Reading a minibinder against SixA, swap by swap

The target is the bacterial phosphohistidine phosphatase SixA: MIVYVMRHAEAVEGSDTLQDEWRYLTEKGRSAAEKMSSSIARFGPKPRLTITSPLTRAVQTAEIAAEKACRKNVVVASGLLLPGADIGELVARLKECRATKRVMLVGHEPQLGALVATLLGRENETISLKKGACVALEFDPDKDGKPASFLWYLAPGKKKLTSLKKAFSRK

The starting minibinder is: MIPAPIFENEDYLVIVDQYGWQRVIEKATMEGISTKDEDYVVELLQKVSGITDFEEARRLVRKAKRRVKELLSQ

Backbone model:
């Protein structure tokens, strides 16, 4: 199966009148998410299901991504993509989607980097996605102990990278 | 912009936004669905609100969508 791991795009800052869970995307963040959605659709294959953190900035990112990249105009919110949620439970939830074959996950750092590292069998490495960036992995849900294959990484305004080292190397 | 709810009870929140998306959210878990499929949202609204008349529930959803569009018109 293919998993598309996407970090939410740029959001407004919180304030005394805007609690964190309701922080929404900036206009710039929406534009970046629209471009990412178009790129995923062009690269193919398209995700068939989008699952997101329930925080507004993640939901809005997922909605924009789903409009062009997903066959269904349905986005599912799950607490397993909230910051601090258990990675093992998230992996189990992803395996439950094996019949769907292509799933997008939208969430937050550092959890998404930890998920990607876990799926790649590189738990000792620090992996971090830029805001609005997406990484695609190929993953066999029926073969425990086999690492996912890295397909590509794309950050807003950058070219697609097909080398894991170039995508996440420290400088 | 924070979307205003079109329906809320102790357990559920239903929201419409200016981009044509409609959300049904369980408040305790913040889990739910967002979709552009109006009929699906109307059915979910019926289930979480207890509204038995599909046309009544559809009118609530459509009224909220019109209000959001009017607020965006200048």
């Amino acid at each position: 199966m293919i998993v598309y791991v996407m970090r939410h795009a740029e959001a407004v800052e919180g304030s005394d009148t805007l609690q964190d869970e309701w922080r929404y995307l900036t206009e710039k963040g929406r534009s970046a998410a629209e471009k990412m959605s178009s790129s995923i659709a062009r690269f193919g294959p398209k995700p068939r299901l989008t699952i997101t953190s329930p925080l507004t900035r993640a939901v809005q990112t997922a909605e924009i991504a789903a409009e062009k990249a997903c066959r269904k105009n349905v986005v599912v919110a799950s607490g397993l993509l909230l910051p601090g949620a258990d990675i093992g439970e998230l992996v189990a939830r992803l395996k439950e989607c094996r019949a769907t074959k292509r799933v997008m996950l939208v969430g937050h750092e550092p959890q998404l980097g930890a998920l990607v590292a876990t799926l790649l069998g590189r738990e000792n490495e620090t992996i971090s996605l830029k805001k609005g960036a997406c990484v695609a992995l190929e993953f066999d849900p029926d073969k425990d102990g086999k690492p996912a294959s890295f397909l590509w990484y794309l950050a807003p305004g950058k070219k697609k990278l097909t080398s894991l080292k170039k995508a996440f190397s420290r400088k | 912009m924070i979307p205003a709810p079109i329906f809320e009870n102790e357990d559920y929140l239903v929201i419409v936004d200016q981009y044509g998306w409609q959300r049904v959210i369980e408040k305790a878990t913040m889990e739910g669905i967002s979709t552009k499929d109006e009929d699906y949202v109307v059915e979910l609204l019926q289930k979480v609100s207890g509204i038995t008349d599909f046309e009544e529930a559809r009118r609530l959803v459509r009224k909220a969508k019109r209000r959001v569009k009017e607020l965006l018109s200048q």

All the structures and binding effects described here are predicted by computer, and none has been measured.

We begin with Y40→G, in the binder's first helix, and predicted binding stays about the same. Neither the tyrosine nor the glycine holds a steady contact with SixA, so losing the ring seems to cost the interface little. The starting design remains our baseline, the best so far, against which each new swap is judged.

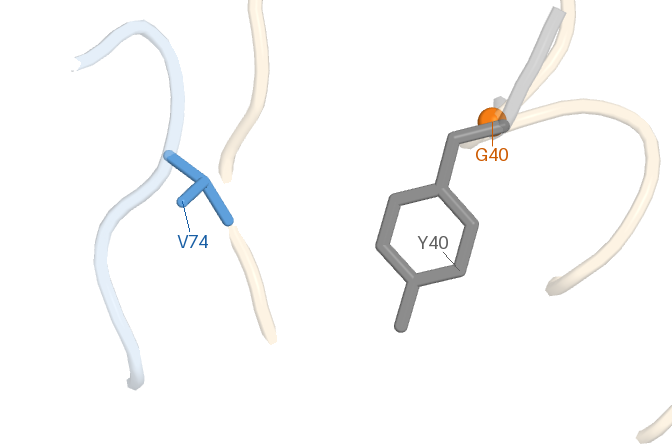
Y40→G is shown near target V74, with the old side chain in gray, the new one in orange and target residues in blue. Only one of the repeated predictions is pictured each time, with dashes for its possible hydrogen bonds; the text goes by what most predictions agree on, which may be fewer bonds.

The next trial is Y19→T, and predicted binding is weaker. In the baseline, this loop tyrosine rests against R30 on a target helix. With threonine, the complex cannot be modelled confidently. A broad ring is a good partner for the long side chain of arginine, and threonine is probably too short to replace it.

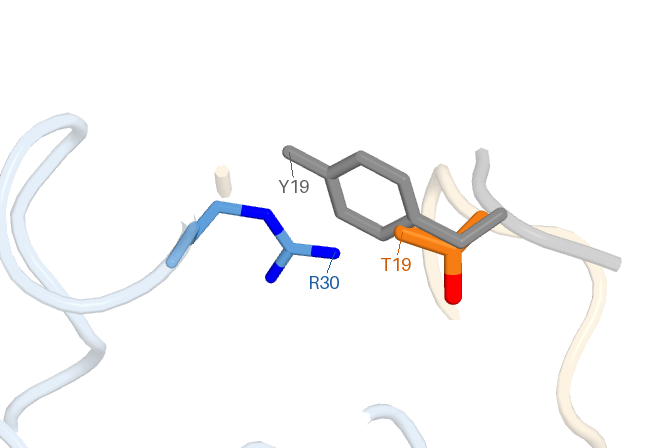
Y19→T is shown with target R30.

With G32→W, the design is predicted to bind worse. G32 lies in the binder's fourth strand, where its backbone hydrogen bonds to the backbone of target A77, as neighboring strands do in a sheet. The tryptophan variant has no reliable placement. Backbones that pair this closely may leave no room for a large ring.

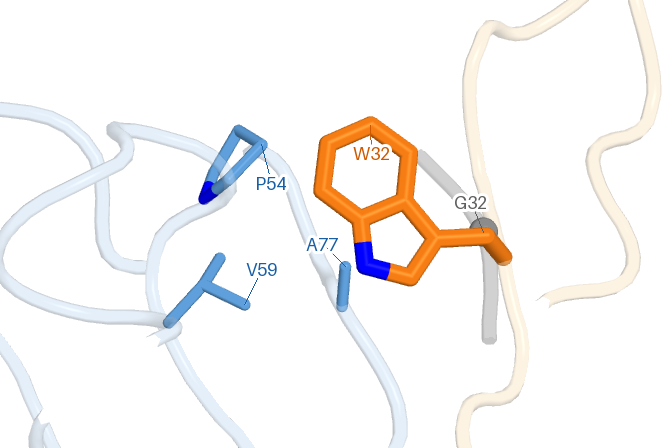
G32→W is shown with target P54, V59 and A77.

Further along that strand comes S34→P, and predicted affinity decreases. The serine hydrogen bonds to target E63, while its backbone pairs with target V75. Proline has neither a hydroxyl nor a backbone amide hydrogen, and it fits strands poorly, which may explain why the binding geometry becomes uncertain.

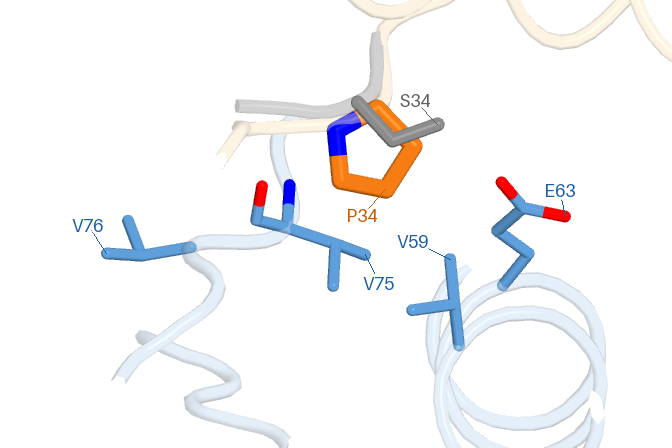
S34→P, laid onto the earlier design's pose, is shown with target V59, E63, V75 and V76.

Now take M30→G, also in the fourth strand: predicted binding is much stronger. The methionine leans on P54 in a target loop, whereas the glycine only grazes target P54, A77, S78 and G79. The contacts alone don't explain the gain. Perhaps the methionine crowds this spot, or glycine lets the backbone settle more comfortably. We carry G30 forward in a new baseline.

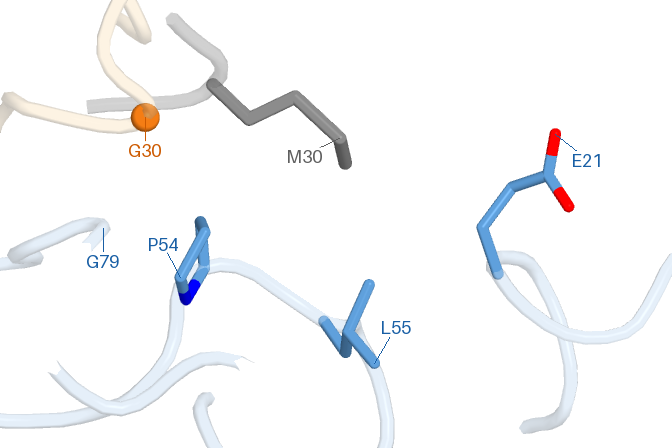
M30→G is shown with target E21, P54, L55 and G79.

The swap S34→K ranks far worse. Serine's bonds to target E63 and V75 give way to a complex with no dependable arrangement. On charge alone, lysine looks like a good match for glutamate, but it is much longer than serine. The likely lesson is that this site needs a small hydrogen bond donor as well as a backbone able to pair.

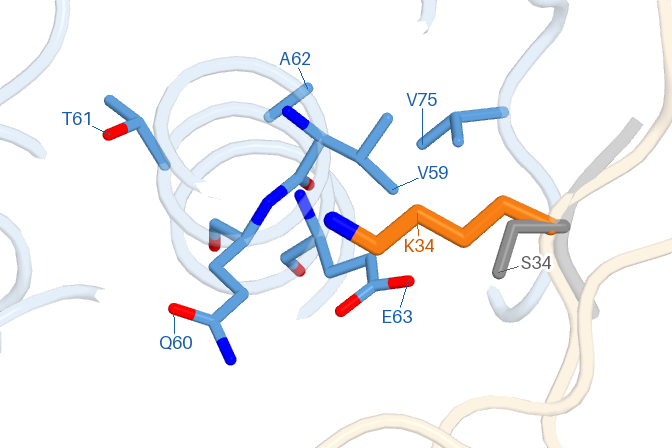
S34→K, laid onto the earlier design's pose, is shown with target V59, Q60, T61, A62, E63 and V75.

In the loop just past that strand, K36→E makes predicted binding much weaker. The lysine forms a salt bridge with target E67, touches target N73 and hydrogen bonds to it backbone to backbone. The glutamate variant cannot be placed with confidence. Reversing the charge presumably turns the attraction to E67 into repulsion.

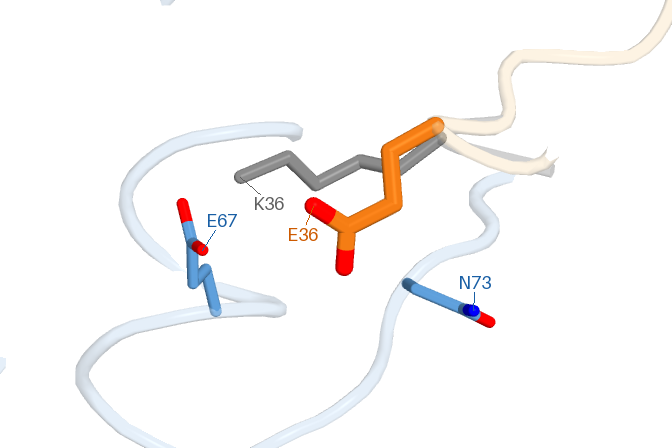
K36→E, laid onto the earlier design's pose, is shown with target E67 and N73.

Next door, we try T35→L, and predicted affinity decreases sharply. Threonine hydrogen bonds to the backbone of target N73 and sits against target V74. With leucine, the model no longer settles on a trustworthy complex. Leucine is bulkier, has no hydroxyl and lacks the branching near the backbone that suits strands, and any of these could matter.

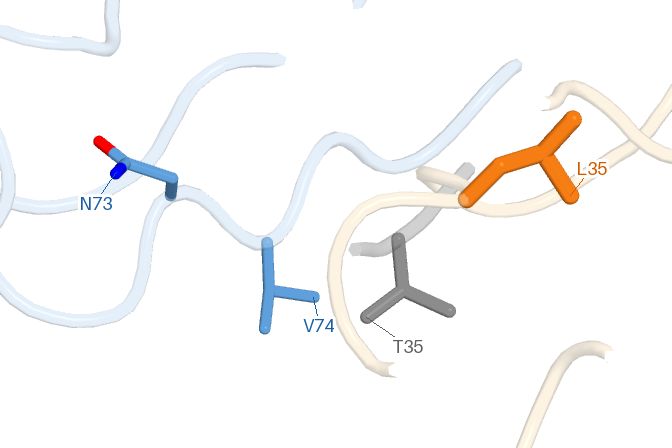
T35→L is shown with target N73 and V74.

The following trial, E31→D, is predicted to bind better. The glutamate lies against target S78 and hydrogen bonds both to it and to the backbone of target G79. Aspartate keeps only the G79 bond, so a higher rank comes with less contact. One possibility is that the shorter, less flexible side chain holds that bond at a lower cost. D31 joins G30 in the baseline.

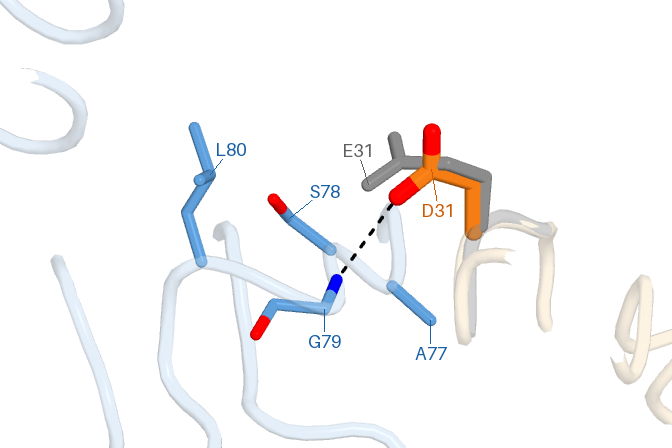
E31→D is shown with target A77, S78, G79 and L80.

We move to the binder's first strand for P3→K, and predicted affinity increases greatly. Proline has no lasting contact with SixA, but lysine lies against target W22, whose flat ring suits a long carbon chain.

The surroundings shift too. Binder M1 gains contact with target W22 and T56, and binder W21 with target E67. Meanwhile, binder P5 leaves target W22, binder W21 leaves target V74, and binder I25 leaves target P54. The benefit may come from the new side chain, from freeing the backbone of proline, or from both. K3 stays in the baseline.

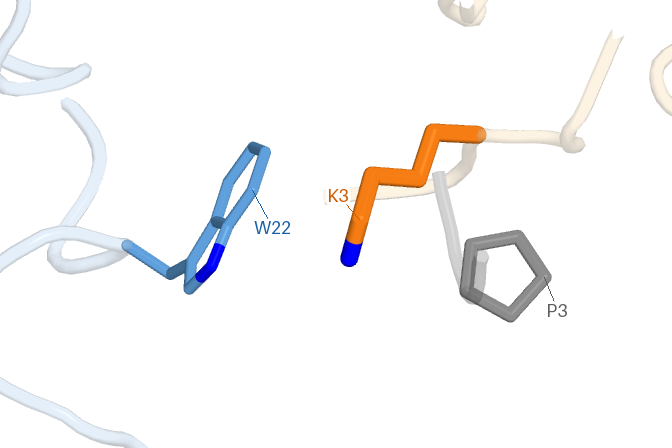
P3→K is shown with target W22, the old binder laid onto the new pose.

At the same position, K3→L leaves predicted binding essentially unchanged. Leucine rests on target W22 as lysine does, although binder M1 loses its contact with that ring. This suggests that the positive charge is dispensable, and that what the two residues share, a nonpolar stretch and an ordinary backbone, matters more. The baseline keeps its lysine.

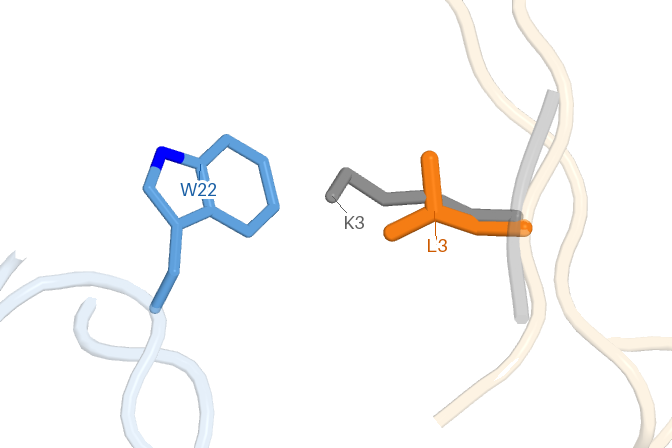
K3→L is shown with target W22.

Back on the fourth strand, G32→V is predicted to bind far worse. Glycine pairs with the backbone of target A77, while the valine variant yields no convincing complex. Valine normally suits strands and is much smaller than tryptophan, so the space here appears too tight even for a modest branched side chain.

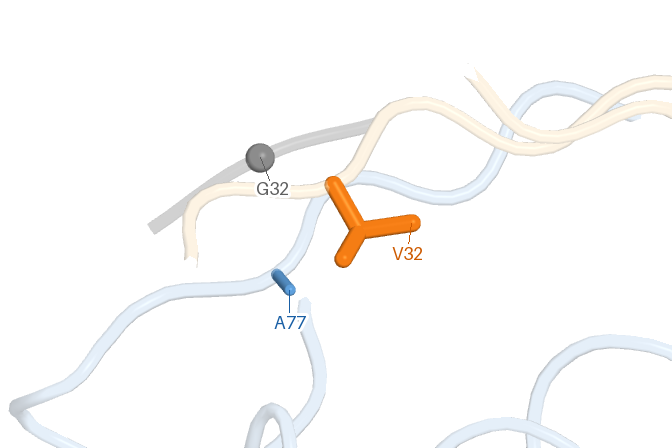
G32→V is shown with target A77.

Then comes Y19→F, which ranks worse. Phenylalanine still meets target R30, but elsewhere binder M1 loses target W22, and binder K36 loses its packing against target E67 and its backbone bond to target N73. Neither replacement matches tyrosine, so both ring and hydroxyl seem useful, though the local contacts don't reveal what the hydroxyl contributes.

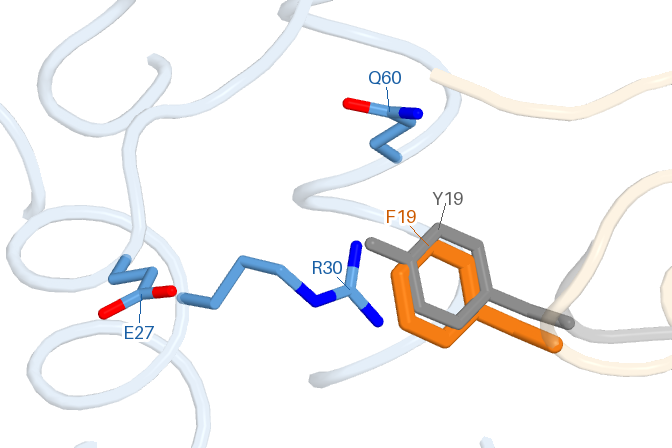
Y19→F is shown with target E27, R30 and Q60.

We return to S34→P, now on the current baseline, and predicted binding is much weaker. Here the serine both nestles against and hydrogen bonds to target E63, and it still pairs with target V75. Proline again leaves the arrangement in doubt. The gains made elsewhere apparently cannot make up for interrupting this strand.

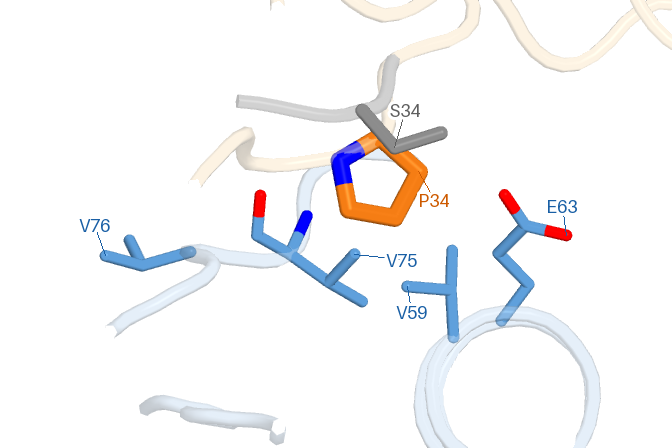
S34→P, laid onto the earlier design's pose, is shown with target V59, E63, V75 and V76.

With I33→V, predicted affinity holds about steady. Isoleucine presses against target V76, whereas valine, one carbon smaller, only brushes target V74, V75 and A77. Both are branched, nonpolar residues at home in strands, and that character may count for more than the exact contact. The baseline keeps I33.

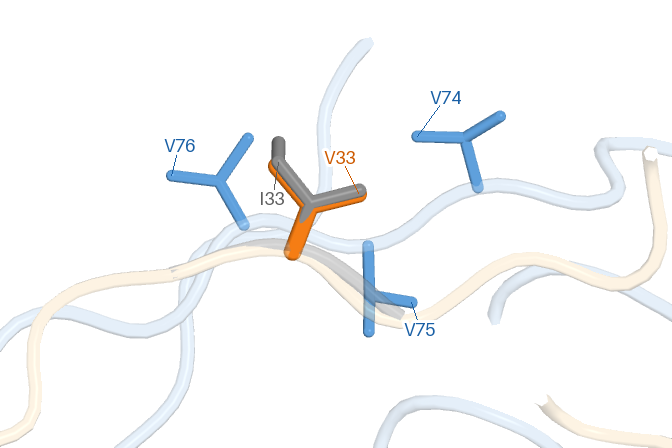
I33→V is shown with target V74, V75 and V76.

In the binder's second helix, R67→K ranks about level with the baseline. Neither residue makes a persistent contact with SixA, and the positive charge is preserved, so there is little reason to expect a difference. The arginine stays.

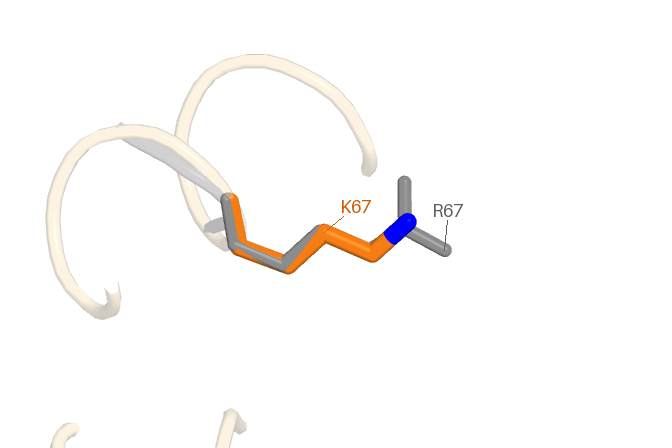
R67→K is shown with no target residue close enough to be drawn.

The swap G32→T gives much weaker predicted binding. Once again, glycine's backbone pairing with target A77 is replaced by an uncertain complex. Threonine is about the size of valine but polar. With aromatic, aliphatic and polar replacements all losing, lack of room is the simplest reading, though a backbone shape peculiar to glycine could also contribute.

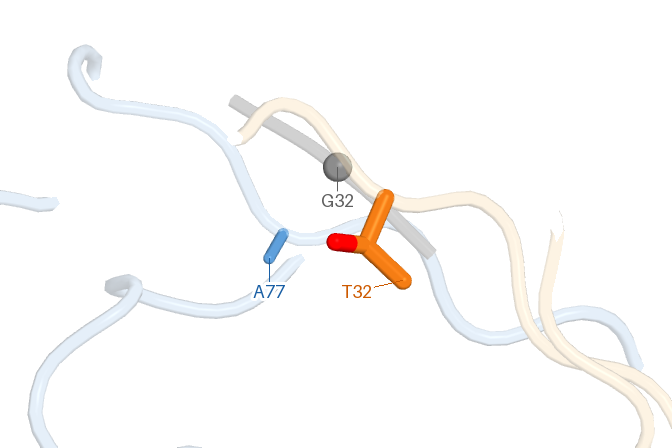
G32→T is shown with target A77.

The best design overall carries M30→G, E31→D and P3→K. It is predicted to bind far better than the starting design, and its interface is modelled with confidence.

Its sequence is: MIKAPIFENEDYLVIVDQYGWQRVIEKATGDGISTKDEDYVVELLQKVSGITDFEEARRLVRKAKRRVKELLSQ

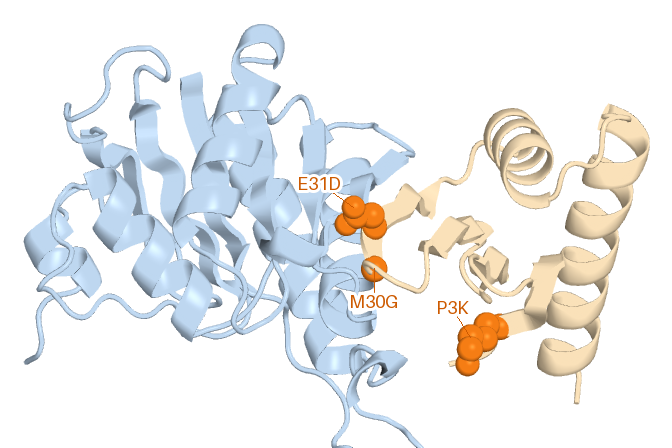
The whole final complex is shown with the target in pale blue, the binder in pale orange and the side chains that differ from the start as orange spheres.

So what does SixA want from a binder? The predictions favor a strand running alongside the target's own, with binder G32, S34 and K36 pairing through their backbones with target A77, V75 and N73. On the binder, they favor glycine at 30 and 32, aspartate at 31 toward target G79, and a branched nonpolar residue at 33. Small hydroxyl side chains suit 34 and 35, facing target E63 and N73, and lysine suits 36, opposite target E67.

Beyond that strand, the predictions favor tyrosine at binder position 19 against target R30, and lysine or leucine at 3 against target W22, a ring also covered by binder M1, L13 and I15. Binder W21 lies against target E63, E67 and N73, and binder R23 hydrogen bonds to target T56 and the backbone of P54, though no trial tests either residue. Binder positions 40 and 67 tolerate the swaps tried, even though Y40 touches target V74 in the final model.

What the predictions argue against in the binder is added bulk at 32, 34 or 35, proline at 3 or 34, a negative charge at 36, and any trimming of the tyrosine at 19. At 30 and 31, they favor the smaller residue even though it makes less contact.